Side-chain swaps in a minibinder against a RiboL-PSP-HEPN domain

The surface this binder covers is a group of helices and a connecting loop on a RiboL-PSP-HEPN domain-containing protein from Gammaproteobacteria. Aromatic and aliphatic side chains lie there among charged ones, facing a helical minibinder of 72 residues.

Target sequence: MKIRSLLELEEALDNDLAWRKHEISLITGQVSKSKNKIRSTLIRAAITLMYAHWEGHVKKSAQIYLTFLNHKAPKYSEMKDNFCHISLYEKFEEGFSIKRYTSQKEIFEYISSGLNCNFKVNCDKVVDTESNLKSQVFLNLMYQLGLDTTPFELRKNFIDQKLIKNRNAIAHGEKVSERELEEAYDDISNNLLSMIQTVHNMIKATASNSGFLKSS

Starting binder: SALLEAMLARLERAVEANPPASFERFFDQTERELRRAFKTGEGISMDDLKRFFQAILETAARNPGFLAFMLQ

Here is the predicted structure of the unmutated complex.
């Protein structure tokens, strides 16, 4: 994937979201026409599919943004601290250990003078949804990308108790009551796409406004 | 920051105890805390990190056992 410009970033984000919106529209349309046992079956399928697009677009949009930043390659000294934190986290996951004297000297030199180095991360490895994008995992990713979590402060219970809980129950073959399924479906179908769109729009905006820089 | 002060206090306690096991515990816990801080964005600036790693190197300069532990 080549993300060399703001236009390419916007196109990649839009292309990824477009097919996801279409799939959500198709399944919610079928649910609206359905009744009785068929409706309950379609609701379970719809919750699973909508969750897949939540995790999918959040993960993909984060990877697109970091790929764009890898190409722009700003100096770490010009970037917000969270981007230095991603790089240091990546080092620790690759087996770096601070108890070694050589590692201590390396990290001290990195912080002291190596911040003139250009941003570079492995986008596939640093973006981790844990295959279970619960509120804490999602908010950690937002912090890692330097994104404002304020729009999601009141969404933790929705993510954990409506979206994640029901998707996990369905995935494990557990029987969820019809009342609980209907309530979860109403909440998810009315709110989840808006949340996906918010993340999408935030990434477009921060890339456009150079929000990754300290002086922005 | 609170995280920086906690890490510095832990370093001081490890140095006061001085056996290699104390140094190992210090580094193991500190590494876990840093991994979490880098992932969550909580509580540590680049200035704090610079101060902390400077304190480590200064401790190694004045405590031969600590330096020997780090050189293994």
């Amino acid at each position: 994937m080549k993300i060399r410009s703001l236009l390419e970033l916007e196109e990649a984000l839009d292309n990824d979201l477009a097919w996801r919106k279409h799939e959500i529209s198709l399944i919610t349309g079928q649910v609206s026409k359905s009744k009785n046992k068929i409706r309950s079956t379609l609701i379970r399928a719809a919750i699973t599919l909508m969750y897949a697009h939540w995790e999918g677009h959040v993960k993909k949009s984060a990877q697109i943004y970091l790929t764009f930043l890898n190409h722009k390659a700003p100096k770490y000294s010009e970037m917000k601290d969270n981007f230095c934190h991603i790089s240091l986290y990546e080092k620790f996951e690759e087996g770096f250990s601070i108890k070694r004297y050589t590692s201590q000297k390396e990290i001290f030199e990195y912080i002291s003078s190596g911040l003139n180095c250009n941003f570079k991360v492995n986008c596939d490895k640093v973006v981790d949804t844990e295959s279970n994008l619960k509120s804490q995992v999602f908010l950690n990713l937002m912090y890692q990308l330097g994104l404002d979590t304020t729009p999601f402060e009141l969404r933790k219970n929705f993510i954990d108790q409506k979206l994640i809980k029901n998707r996990n129950a369905i995935a494990h073959g557990e029987k969820v009551s019809e009342r609980e399924l209907e309530e979860a479906y109403d909440d998810i179908s009315n709110n989840l796409l808006s949340m996906i769109q918010t993340v999408h729009n935030m990434i477009k905006a921060t890339a456009s406004n150079s929000g990754f820089l300290k002086s922005s | 920051s609170a995280l920086l002060e906690a890490m510095l206090a832990r370093l001081e306690r490890a140095v006061e105890a001085n056996p290699p096991a104390s140094f190992e515990r210090f580094f193991d816990q500190t590494e876990r805390e840093l991994r979490r801080a880098f992932k969550t964005g909580e509580g540590i600036s680049m200035d704090d990190l610079k101060r902390f790693f400077q304190a480590i190197l200064e401790t190694a300069a004045r405590n031969p056992g600590f330096l020997a532990f780090m050189l293994q």

Every structure and outcome here is computed, and none is measured in an experiment. Each design makes its swaps in the running best, initially the starting binder, and is compared with it. Residues belong to the binder unless marked as the target's.

1. Problem: Say we engineer p.Glu24Ser and p.Phe53Ala into the binder. Gain, loss, or no real change in binding? Solution: A predicted loss. Glu24 in helix 2 ordinarily forms a salt bridge with target Lys99, while Phe53 in helix 3 rests against target Ile98, Gln104, Ile107 and Ile111. The variant cannot be placed reliably, and the missing charge, the missing ring or both could be responsible.

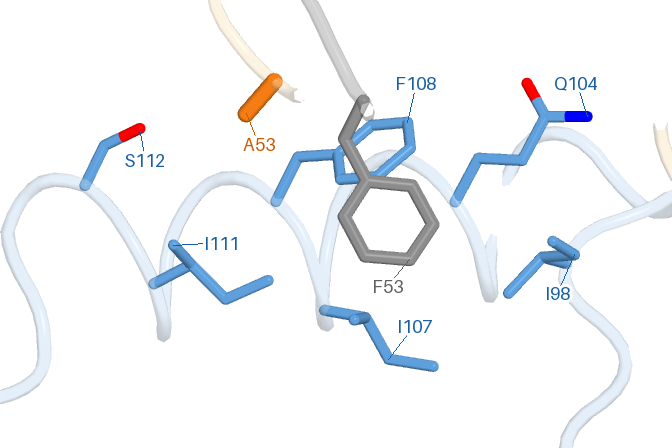
The p.Phe53Ala site with target Ile98, Gln104, Ile107 and Ile111, showing the old side chain in gray, the new in orange and target residues in blue. The close-ups each come from a single predicted structure, whose polar contacts are dashed; the text counts only contacts that most of the models share.

2. Problem: Would p.Gln54Leu make the binder better? Solution: Probably not; predicted binding looks unchanged. Either side chain lies against target Phe108 from helix 3, so greater hydrophobicity seems to add little here. Glu31 gains a hydrogen bond to the backbone of target Ile98, but the swap is not kept.

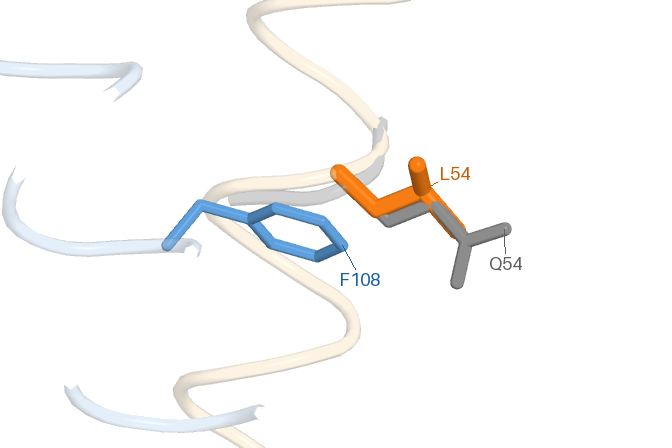
The p.Gln54Leu swap beside target Phe108.

3. Problem: Is p.Phe53Leu an upgrade? Solution: No, a large predicted downgrade, with no dependable binding pose. Leucine is still hydrophobic, but it probably cannot fill the space that the broad ring occupies among target Ile98, Gln104, Ile107 and Ile111.

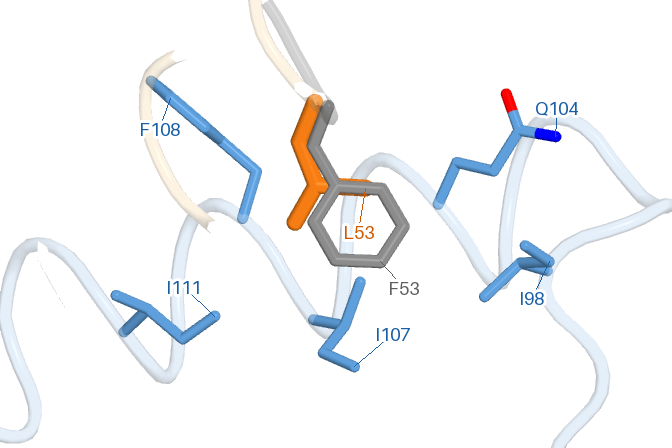
The p.Phe53Leu swap among target Ile98, Gln104, Ile107, Phe108 and Ile111.

4. Problem: Suppose p.Gly41Val is introduced. What happens to binding? Solution: Little change is predicted. This loop glycine only grazes target His85 and Tyr143, whereas valine settles against that tyrosine. Lys39 reaches target Gln144 and Leu49 meets target Ile111, but Lys39 loses its salt bridge to target Glu130. These changes may cancel, and glycine stays.

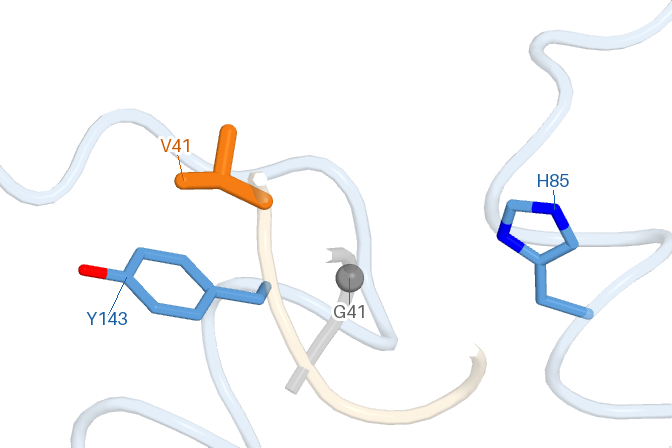
The p.Gly41Val swap near target His85 and Tyr143.

5. Problem: What consequence do p.Phe38Gln and p.Leu49Glu have for binding? Solution: Predicted binding becomes far weaker. Phe38 in helix 2 normally nestles among target His85, Leu88, Tyr89 and Phe92, and Leu49 in helix 3 skims target Leu88 and Ile111. No trustworthy pose emerges for the variant. Polar groups probably suit these oily surroundings poorly, though neither swap is tested alone.

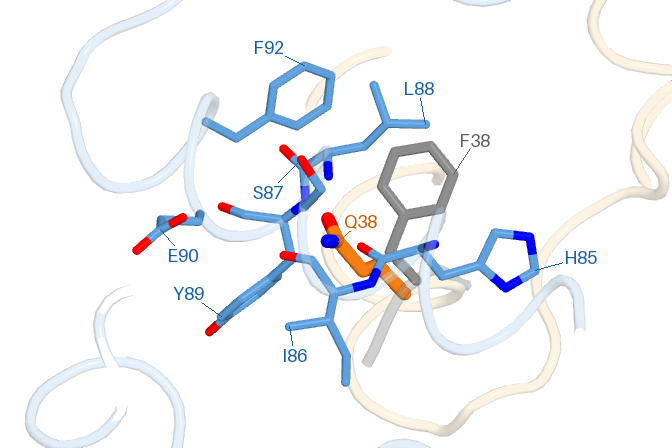
The p.Phe38Gln swap, laid onto the earlier design's pose, with target His85, Leu88, Tyr89 and Phe92.

6. Problem: Is the variant with p.Phe27Leu and p.Lys50Arg a stronger binder? Solution: Yes, it is predicted to be stronger, and it becomes the running best. Both positions keep their partners: target Ile98 and Lys99 for Leu27 in helix 2, and target Phe108 and Ile111 for Arg50 in helix 3. Glu31 gains hydrogen bonds to target Ser97 and the backbone of target Ile98, and Arg35 meets target Tyr89, while Leu34, Ile44 and Phe53 give up some contact. Helix 2 may sit better against the target loop, but the credit belongs to the pair.

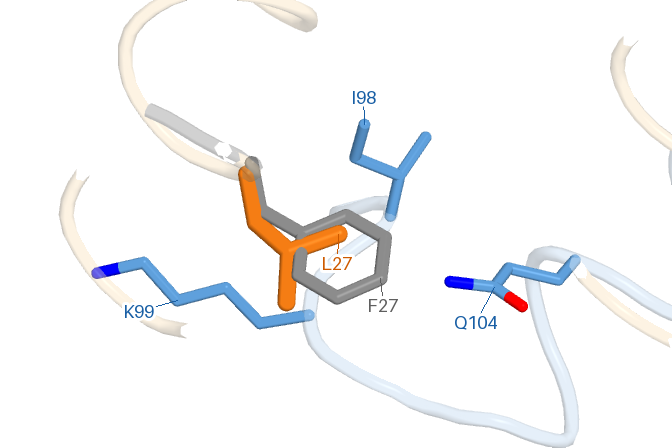
The p.Phe27Leu swap with target Ile98, Lys99 and Gln104.

7. Problem: Say we introduce p.Leu71Gln. Gain, loss, or no real change? Solution: A predicted gain, and the swap is carried forward. Both side chains lean on target Tyr101 from helix 4, so the contacts do not explain it. A polar amide may simply be more comfortable so near the chain's end.

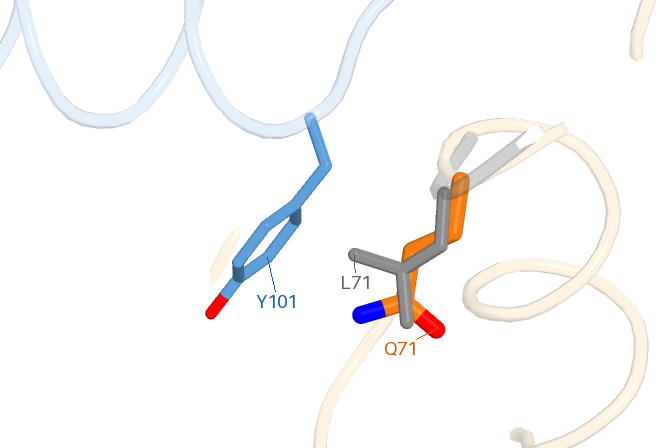
The p.Leu71Gln swap beside target Tyr101.

8. Problem: Would p.Phe23Tyr with p.Ile44Leu make the binder better? Solution: Probably, yes; modelled binding improves, and both join the running best. Position 23 in helix 2 has no lasting contact with the target either way. Loop residue 44 hydrogen-bonds to target His85 through its backbone, before and after. The contacts leave this gain unexplained.

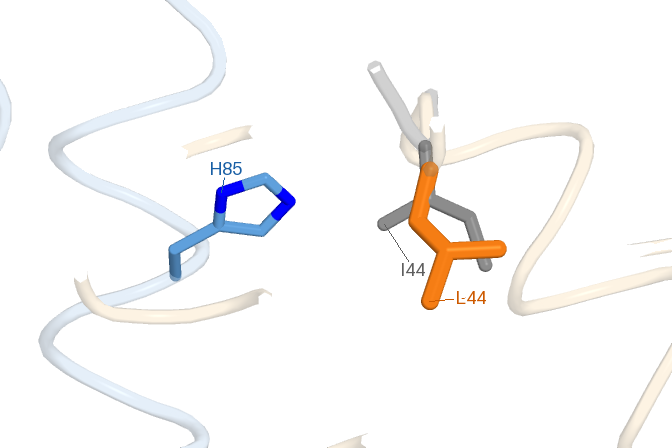
The p.Ile44Leu swap beside target His85.

9. Problem: Is p.Phe52Tyr with p.Phe53Ile an upgrade? Solution: No, a steep predicted downgrade, and the pose becomes uncertain. In the running best, both helix 3 rings touch target Ile98, and Phe53 also meets target Gln104, Ile107 and Phe108. Design 3 makes the loss of Phe53 a likely cause, although the new hydroxyl at 52 may contribute.

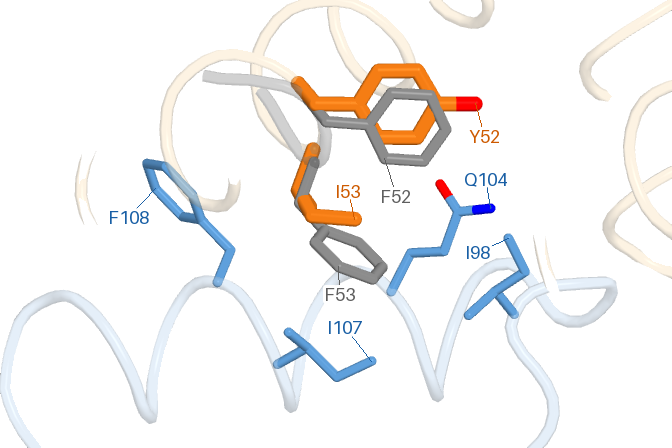
The p.Phe52Tyr and p.Phe53Ile swaps with target Ile98, Gln104, Ile107 and Phe108.

10. Problem: Suppose p.Glu31Leu is introduced. What happens to binding? Solution: It is expected to weaken greatly. Leucine preserves this helix 2 position's packing against target Phe92 and Ile98, but cannot hydrogen-bond to target Ser97 or the backbone of target Ile98. Asp28 also loses its salt bridge to target Lys99, and Arg35 its hydrogen bond to the backbone of target Phe92. An acidic group here plausibly supports the surrounding polar network.

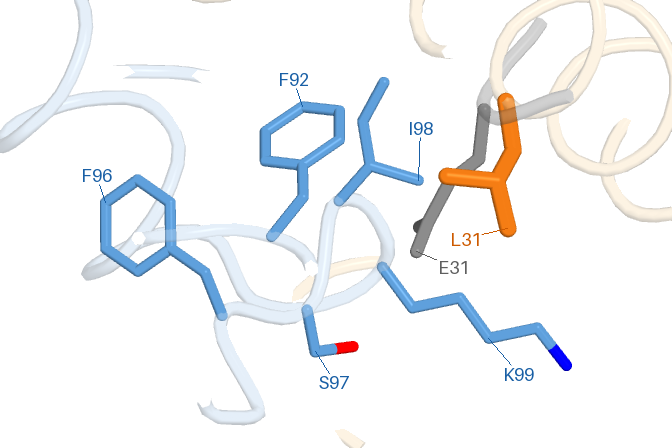
The p.Glu31Leu swap with target Phe92, Ser97, Ile98 and Lys99.

11. Problem: What do p.Ala37Thr and p.Ser45His do to binding? Solution: Computed binding becomes much weaker. Ala37 in helix 2 just brushes target His85, as the loop's Ser45 does target Asp81, and neither replacement holds a contact. Arg35, Met46 and Met70 lose some packing, although Lys39 pairs with target Glu130. The larger side chains may disturb the binder's local shape.

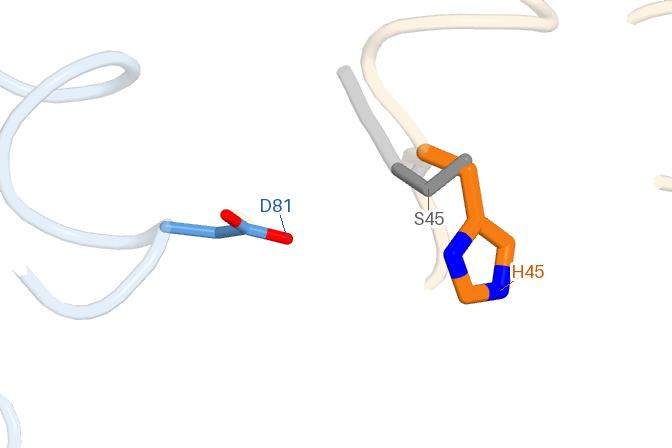
The p.Ser45His swap near target Asp81.

12. Problem: Is the variant with p.Glu24Met and p.Thr40Tyr a stronger binder? Solution: No, it is predicted to be weaker. Methionine forfeits the salt bridge to target Lys99. At the other end of helix 2, tyrosine presses on target Asn140, which threonine hardly reaches. Glu31 also loses its bond to the backbone of target Ile98. Either lost charge or added bulk could be the cost.

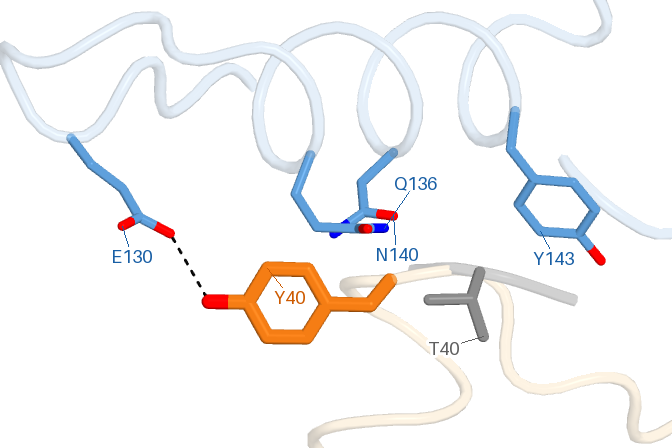
The p.Thr40Tyr swap with target Glu130, Gln136, Asn140 and Tyr143.

13. Problem: Say we engineer in p.Ala37Asn and p.Met46Arg. Gain, loss, or no real change? Solution: A large predicted loss. Position 37 stays at the fringe of target His85. Met46 in helix 3 lies against target Asp81, Cys84, Leu88, Ile111 and Leu115, of which arginine retains only the aspartate. It adds a hydrogen bond to the backbone of target Tyr76, but brings positive charge near target Lys214. Lost packing and repulsion are plausible causes, though Asn37 may share the blame.

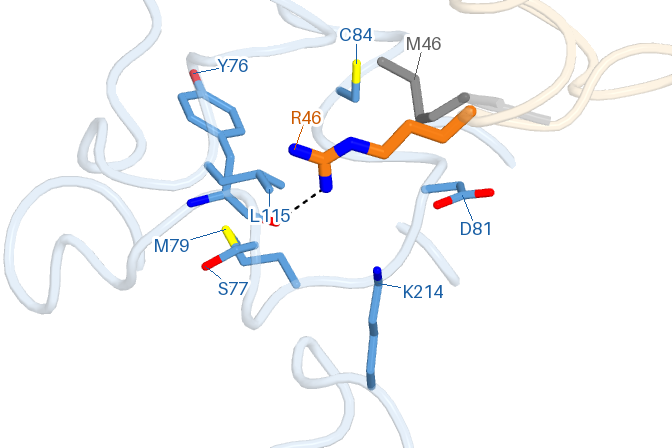
The p.Met46Arg swap with target Tyr76, Asp81, Cys84, Leu115 and Lys214.

14. Problem: Would p.Lys39Tyr with p.Met70Leu make the binder better? Solution: Probably not; predicted binding looks worse. Tyr39 in helix 2 keeps lysine's contacts with target Tyr89 and Asn140 and adds a hydrogen bond to target Glu130. Leu70 in helix 4 keeps methionine's contacts with target Lys99, Tyr101 and Gln104. The cost may be indirect, since Arg35 slips off target Tyr89 and Gln71 off target Tyr101.

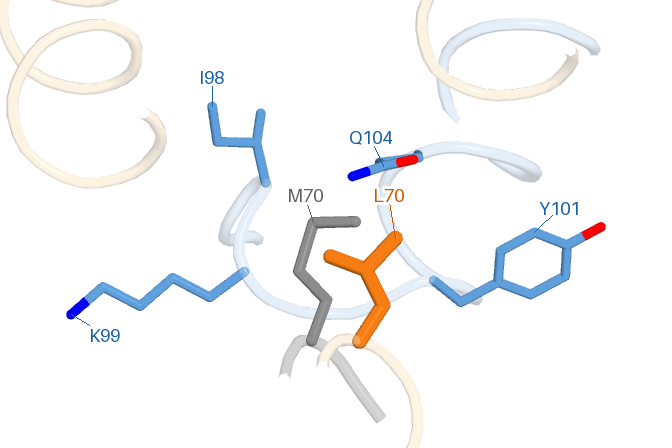
The p.Met70Leu swap with target Ile98, Lys99, Tyr101 and Gln104.

15. Problem: Is p.Glu31Asp with p.Thr40Ser an upgrade? Solution: No, more of a predicted sidegrade, and neither is kept. Serine, like threonine, scarcely meets target Asn140 and Tyr143. Aspartate still touches target Ile98 but loses glutamate's hydrogen bonds and its contact with target Phe92, which Leu34 now reaches. Beside design 10, this suggests that charge or polarity at 31 matters more than those particular bonds.

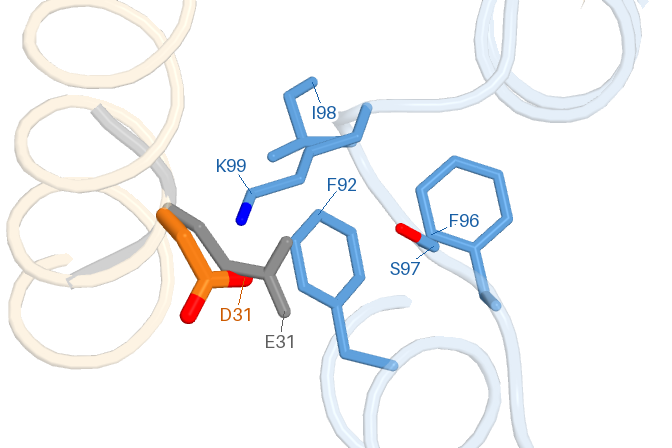
The p.Glu31Asp swap with target Phe92, Ser97, Ile98 and Lys99.

16. Problem: Suppose p.Thr40Ile is introduced. What happens to binding? Solution: It is predicted to weaken sharply. Isoleucine makes firmer contact with target Asn140, and Leu34 and Lys39 gain contacts too, yet Leu27 leaves target Ile98 and Met70 leaves target Lys99. As may happen with tyrosine, a larger, less polar group at 40 could shift the binder against the target loop.

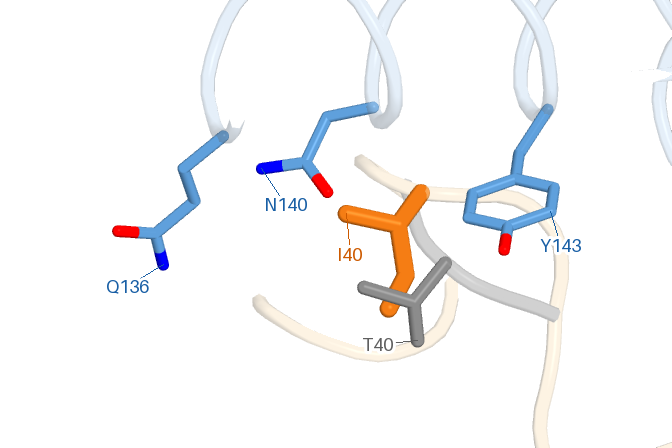
The p.Thr40Ile swap with target Gln136, Asn140 and Tyr143.

17. Problem: What consequence do p.Phe38Leu and p.Met70Gln have for binding? Solution: Modelled binding becomes weaker. Leu38 still meets target His85, Leu88, Tyr89 and Phe92, but with a smaller side chain. Gln70 keeps its hold on target Tyr101, loses target Lys99, and trades packing for a hydrogen bond at target Gln104. Arg35 and Gln71 also lose packing. Reduced hydrophobic contact at either swapped site may explain the result.

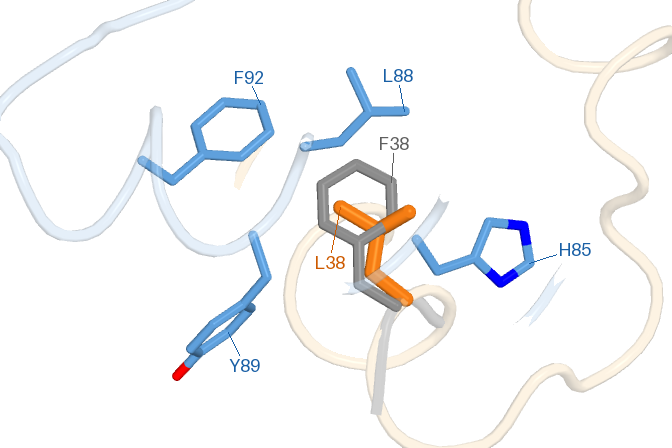
The p.Phe38Leu swap with target His85, Leu88, Tyr89 and Phe92.

The overall best is design 8, which carries p.Phe23Tyr, p.Phe27Leu, p.Ile44Leu, p.Lys50Arg and p.Leu71Gln. Its interface is modelled with confidence, and its predicted binding is far better than the starting binder's.

Final binder: SALLEAMLARLERAVEANPPASYERFLDQTERELRRAFKTGEGLSMDDLRRFFQAILETAARNPGFLAFMQQ

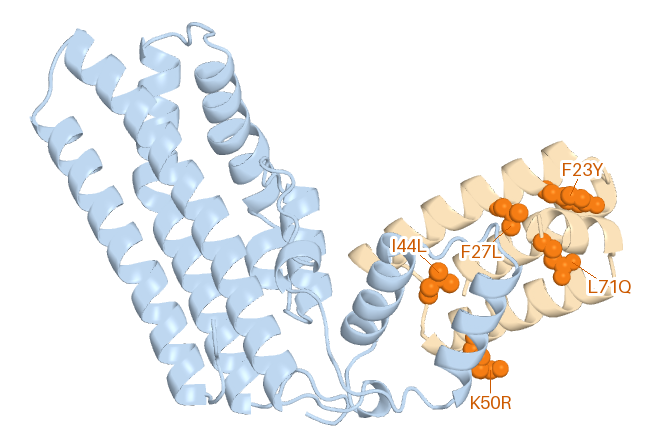
The final complex, with the target in pale blue, the binder in pale orange and side chains that differ from the start as orange spheres.

What, then, does this target want? The predictions favor a hydrophobic center, most clearly phenylalanine at 53 against target Ile98, Gln104, Ile107 and Phe108. Paired swaps also point to Phe38 against target Tyr89 and Phe92, Met46 against target Cys84 and Leu88, and Met70 beside target Tyr101. Along the target loop they favor an acidic residue at 31 and, less certainly, Glu24 opposite target Lys99. Glutamine is preferred to leucine at 71, while Leu27 with Arg50, and Tyr23 with Leu44, are supported only as pairs.

The predictions argue against smaller, nonaromatic residues at 53, leucine at 31, and bulky replacements for threonine or serine at 40. With less certainty about the individual swaps, they also discourage positive charge at 46, polar residues at 38 and 49, and larger side chains at 37 and 45.